A loop isoleucine, a nonpolar side chain with a lysine and an arginine close by in sequence, stood out at the site examined here on a DUF4365 domain-containing protein.

Target sequence: MDLAQQKEQFSVAYIKAIAAQAGLNNAHPSVDDDSIDLELIGKDFKGILRNPKIELQLKCTSRDLLNGNVIKFPLSLKNYNDLRGDNVLCPRYLAVLVIPENVQDWVEYKDEELILRNSCYWVSIRNHPKTYNKTKVTVDIPLKQRLTKETLVELMTLASKGEYL

The binder was a nanobody (VHH), which started as: QVQLAESGGGLVQAGGSLRLSCAASGRISNFKAMGWFRQAPGKERDFVAGIEIKDDSTYYADSVKGRFTITRDNYKNTLYLQMDSLKPEDTAVYYCKGLAFLPGGSGLLPVWGQGTLVTVSS

Residues are numbered sequentially along each chain, without an antibody numbering scheme. All structures and effects described here are computed predictions, and none was checked by experiment. The starting nanobody, which served as the first running best, could not be placed on the target with confidence.

## Trial 1: K97I + G107F

The CDR3 mutations K97I + G107F were predicted to make binding worse. They removed a positive charge and added nonpolar bulk, but neither the variant nor the starting design had a reliable placement, so no contacts could explain the difference. The starting design remained the running best.

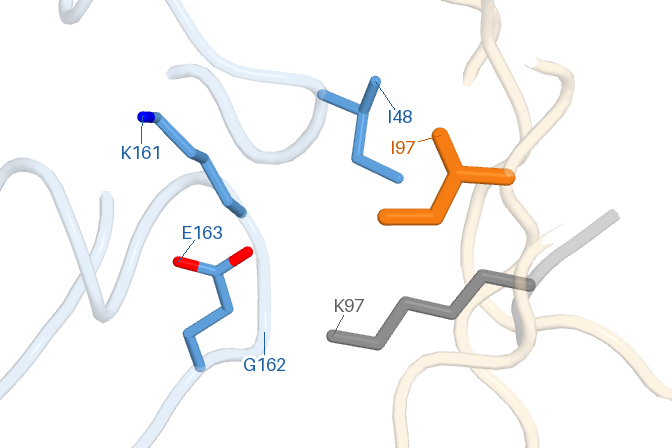
Close-up of K97I, with the old side chain in gray, the new one in orange, and target residues I48, K161, G162 and E163 in blue. Only one of the repeated predictions is pictured each time, with dashes for its possible hydrogen bonds; some don't hold up in repeat predictions, and the text doesn't count them.

## Trial 2: L102R + L108I

With L102R + L108I in CDR3, the nanobody was predicted to bind better, and a defined interface emerged. Binder R102 formed a salt bridge with target D86, hydrogen-bonded to its backbone and lay against D86 and N87, although it also came near the like charge of target R126. Binder I108 made a backbone-to-backbone hydrogen bond with target V88 and rested on L89 and Y164.

An arginine beside an acid and an isoleucine on a nonpolar patch both made chemical sense, but this trial could not divide the credit. Both mutations were carried forward.

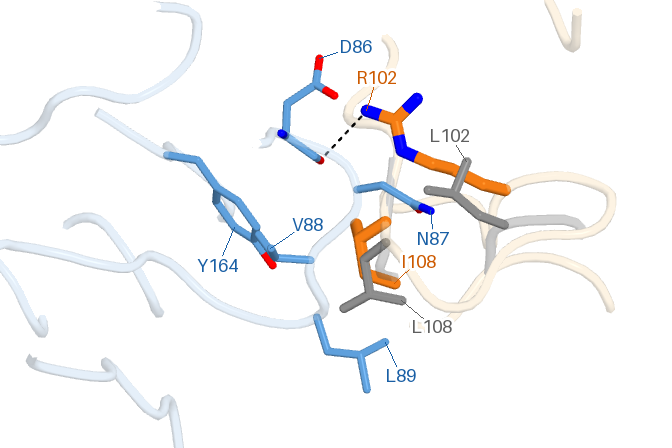
L102R + L108I with target residues D86, N87, V88, L89 and Y164.

## Trial 3: K32R

The predicted effect of K32R, in CDR1, was neutral. The lysine had leaned on target L49, and the arginine kept that contact while adding a hydrogen bond to the backbone of target L89. The extra bond brought no evident benefit, perhaps because it only replaced bonds to water. The running best kept K32.

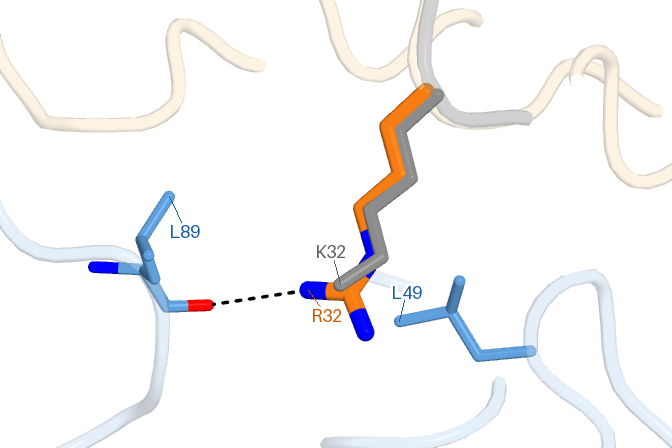
K32R beside target residues L49 and L89.

## Trial 4: R102G + I108L

R102G + I108L, in CDR3, had a strongly negative predicted effect, and the nanobody no longer settled into a trustworthy pose. Glycine removed the side chain that had paired with target D86, while leucine reshaped the one resting on target L89 and Y164. Either change, or both, could have been responsible, and neither was kept.

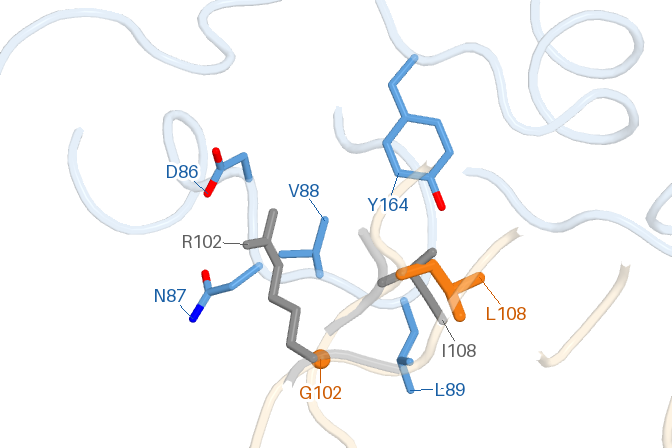
R102G + I108L with target residues D86, N87, V88, L89 and Y164.

## Trial 5: S106G

The CDR3 variant S106G was predicted to bind better. Serine had only grazed target N87 and L89, and glycine was similarly light in its contact with N87, V88 and L89, so the contacts did not explain the gain. Glycine allows backbone angles that other residues disfavor, which may have eased the neighboring binder residues into place. S106G joined the running best.

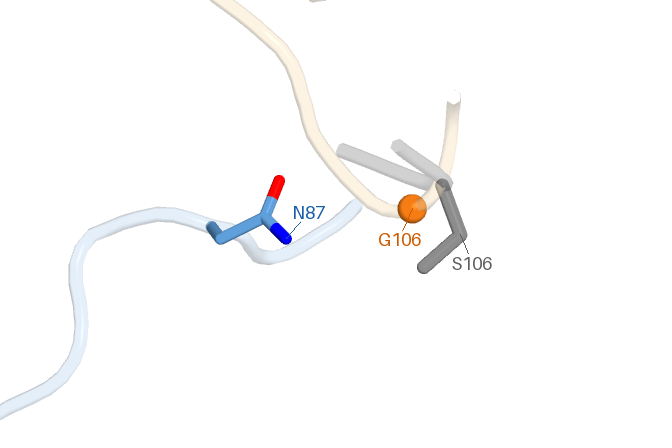
S106G beside target residue N87.

## Trial 6: G107A

G107A, at the next CDR3 position, was predicted to bind far worse. The backbone of binder G107 had hydrogen-bonded to target N87, whereas the alanine variant could not be positioned reliably. Since alanine adds only a methyl group, the loop probably needed either the close approach or the backbone geometry that glycine permits. G107 stayed.

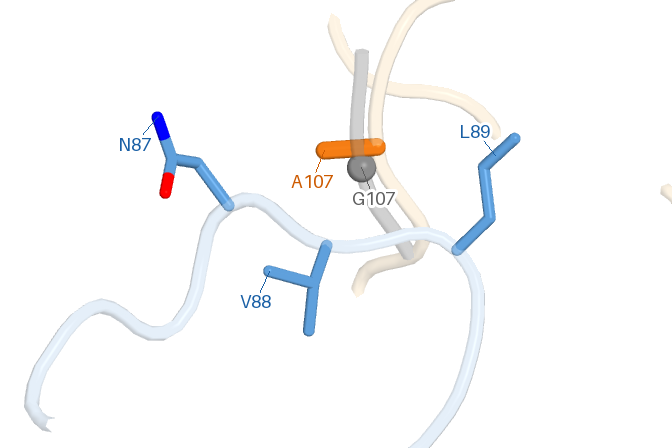
G107A with target residues N87, V88 and L89.

## Trial 7: P110H

Predicted binding was much worse with P110H in CDR3. The proline had sat against target Y164, a common and favorable pairing of a proline ring with an aromatic one. With histidine, the binding pose became uncertain. A larger, more polar side chain and the loss of proline's backbone constraint were both possible causes, and the mutation was dropped.

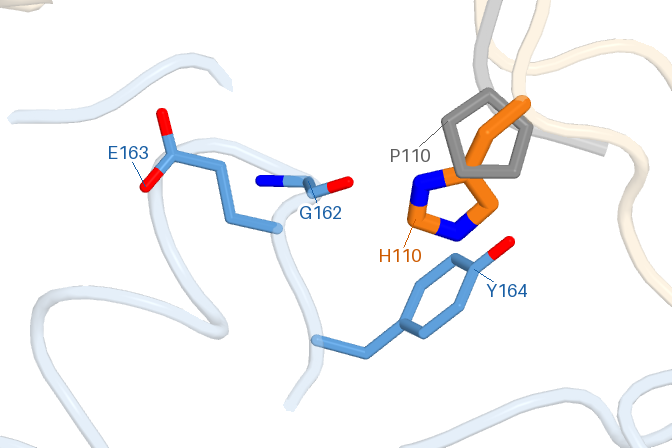
P110H with target residues G162, E163 and Y164.

## Trial 8: L99R

For L99R, also in CDR3, the predicted effect was strongly negative. Leucine had nestled against target I48, L49 and G162, bridging separate loops, and no dependable complex was obtained with arginine. A long, charged side chain was probably a poor match for this largely nonpolar spot. The running best retained L99.

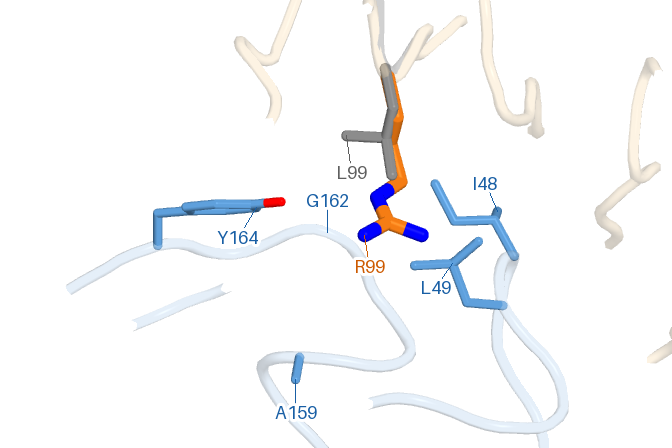
L99R laid onto the earlier design's pose, with target residues I48, L49, A159, G162 and Y164.

## Trial 9: P110S

The nanobody carrying P110S was predicted to bind worse. Serine gave up the proline's contact with target Y164 and merely brushed G162. Binder I108 also lost touch with Y164, although binder F101 gained a contact with target L89. This suggested that the proline both touched the tyrosine and helped hold the nearby part of CDR3 against it. P110S was not kept.

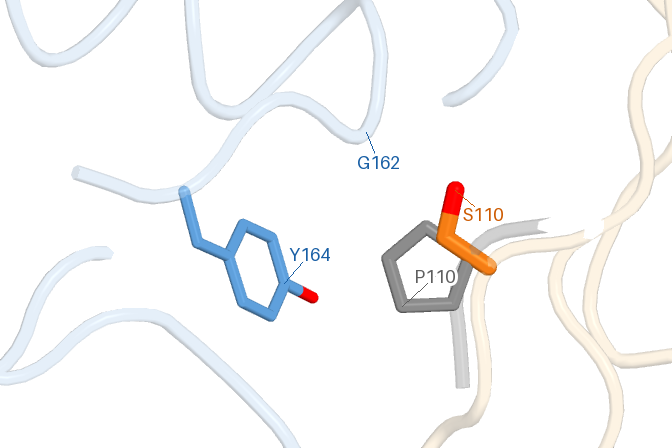
P110S beside target residues G162 and Y164.

## Trial 10: G50D

G50D, in CDR2, made predicted binding far worse. Glycine had made only glancing contact with target I48, yet the aspartate variant had no convincing placement. The missing side chain may have been what left room for I48, and a carboxylate there would have added both bulk and charge next to a hydrophobic group. G50 was retained.

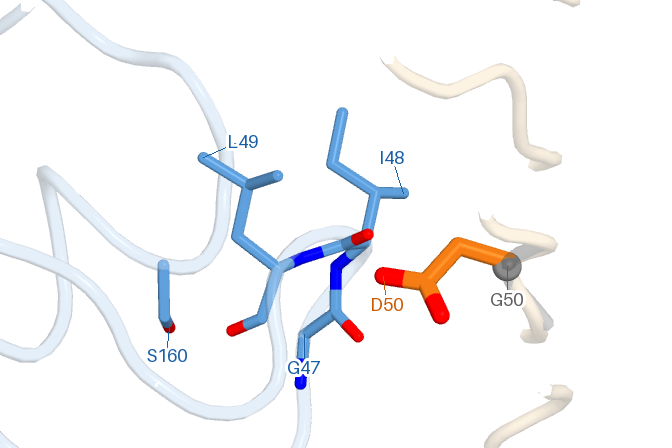
G50D laid onto the earlier design's pose, with target residues G47, I48, L49 and S160.

## Trial 11: I108L

On its own, the CDR3 reversion I108L had a large negative predicted effect. Leucine preserved the backbone hydrogen bond with target V88 and the contact with L89, but it no longer reached target Y164, and neither did binder P110.

The two residues are isomers, so shape was the likely explanation: isoleucine branches closer to the backbone and may have set the loop against the tyrosine. This trial isolated a contribution from I108, which stayed in the running best.

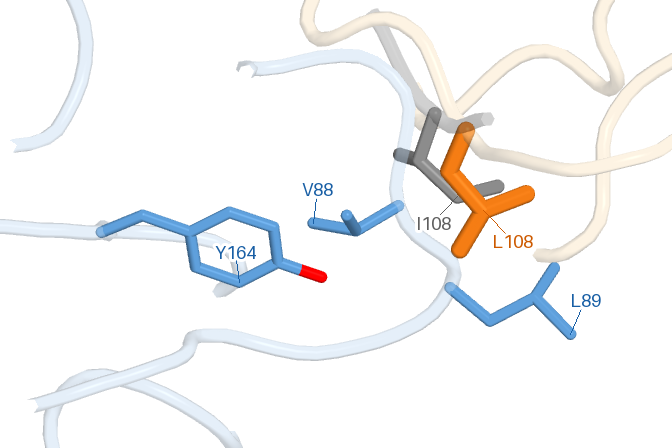
I108L with target residues V88, L89 and Y164.

## Trial 12: Y59R

The predicted effect of Y59R, in CDR2, was positive. Tyrosine had lain against target R50. Arginine maintained that contact and added hydrogen bonds to the backbone of target G47 and I48. Its guanidinium group is well suited to donating bonds to loop carbonyls, which apparently outweighed any repulsion from the nearby R50. Y59R was carried forward.

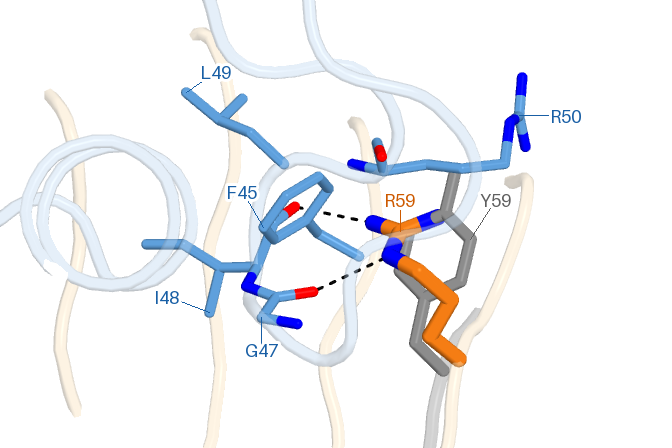
Y59R with target residues F45, G47, I48, L49 and R50.

## Trial 13: P110F

P110F, in CDR3, was predicted to bind much worse. Phenylalanine still touched target Y164 and also pressed on G162, but packing was lost elsewhere: binder K97 with target G162, binder L99 with target I48, and binder R102 with target D86. The bigger ring seemed to fit only by displacing other parts of CDR3. The running best kept its proline.

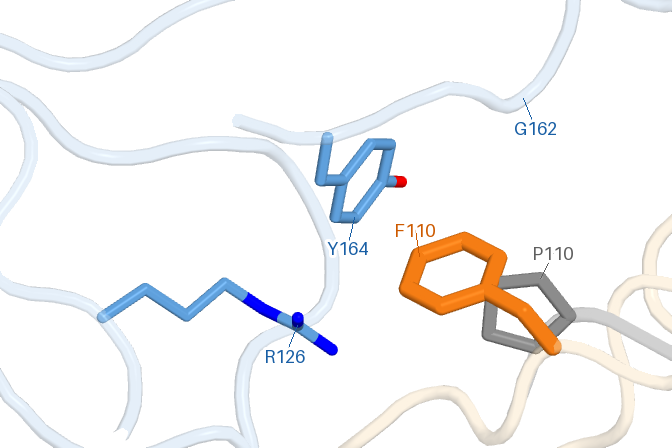
P110F with target residues R126, G162 and Y164.

## Trial 14: K32R

K32R, now tried in a design containing G106 and R59, left predicted binding about the same. As before, arginine preserved the CDR1 contact with target L49 and added a hydrogen bond to the backbone of target L89. In neither background did that bond yield an advantage, and K32 remained.

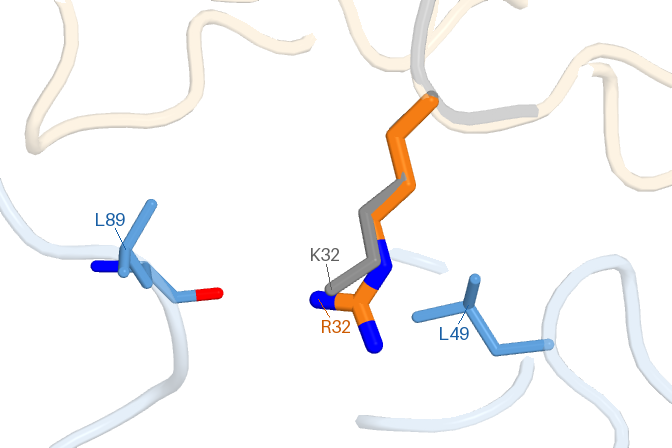
K32R with target residues L49 and L89.

## Trial 15: A33I

The CDR1 mutation A33I had a strongly negative predicted effect. Alanine had scarcely reached target I48 and L49, whereas isoleucine packed against both, and binder R59 gained a hydrogen bond to the backbone of target F45. However, binder K32 came off target L49, binder L99 came off target I48, and binder E52 lost its hydrogen bond to the backbone of target R50. The added bulk probably wedged the target loop away from its other partners, and A33I was discarded.

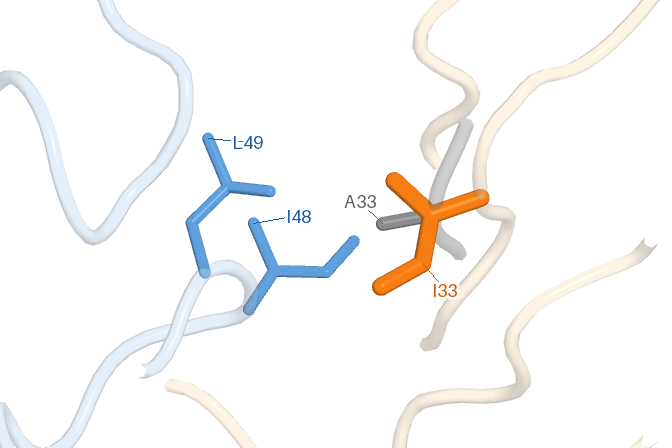
A33I beside target residues I48 and L49.

## Trial 16: I53W

With I53W in CDR2, predicted binding was essentially unchanged. Neither isoleucine nor tryptophan made a persistent contact with the target, which probably explained why so large a substitution mattered so little. It was not adopted.

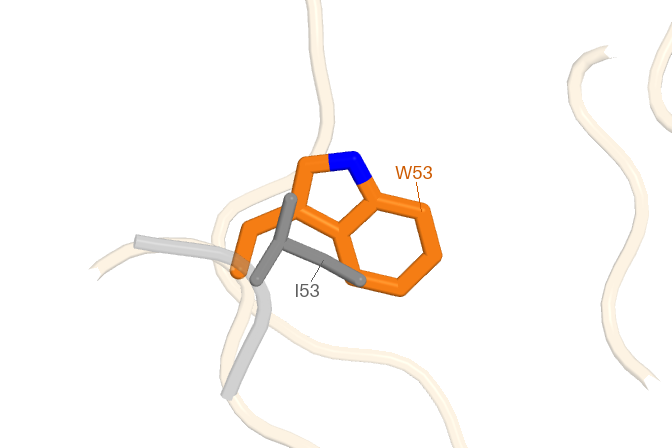
Close-up of I53W, with no target residue near enough to be drawn.

## The resulting design

The best design overall came from trial 12 and carried Y59R + L102R + S106G + L108I. It was predicted to bind far better than the starting nanobody, with a confidently modelled interface.

Final sequence: QVQLAESGGGLVQAGGSLRLSCAASGRISNFKAMGWFRQAPGKERDFVAGIEIKDDSTRYADSVKGRFTITRDNYKNTLYLQMDSLKPEDTAVYYCKGLAFRPGGGGILPVWGQGTLVTVSS

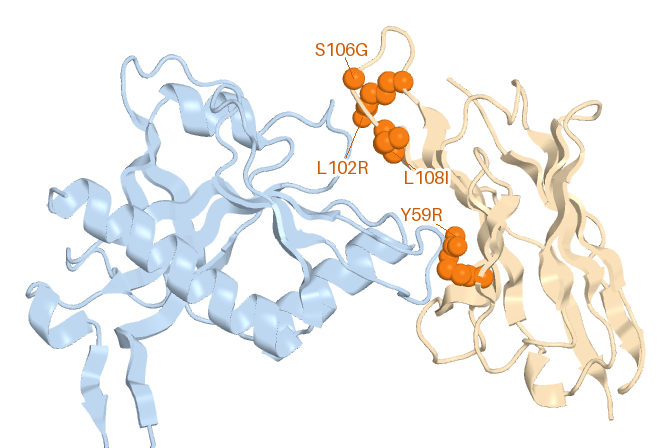
The whole final complex, with the target in pale blue, the binder in pale orange, and the side chains that differ from the start as orange spheres.

## What this target wants from a binder

Around target I48 and L49, the predictions favored nonpolar contact with room to spare: leucine at binder position 99, with small residues at 33 and 50. Binder K32 touched L49, where arginine served equally well, and framework residues F37 and F47 lay against I48. The same target loop offered hydrogen bonds to binder E52, S57 and R59, with arginine favored over tyrosine at 59. Salt bridges joined binder D62 to target K46 and binder K97 to target E163, though neither was tested alone.

Along target D86 to L89 and at Y164, the predictions favored a precisely shaped CDR3, with glycines at 106 and 107, isoleucine at 108 and proline at 110. Arginine at binder position 102 complemented target D86, although its individual contribution was never isolated.

The changes to avoid in the binder, according to the predictions, were charged residues such as aspartate at 50 or arginine at 99, extra bulk at 33 or 107, leucine at 108, and replacement of P110, whether by serine, histidine or phenylalanine. New local contacts were not favored when they came at the expense of the surrounding fit.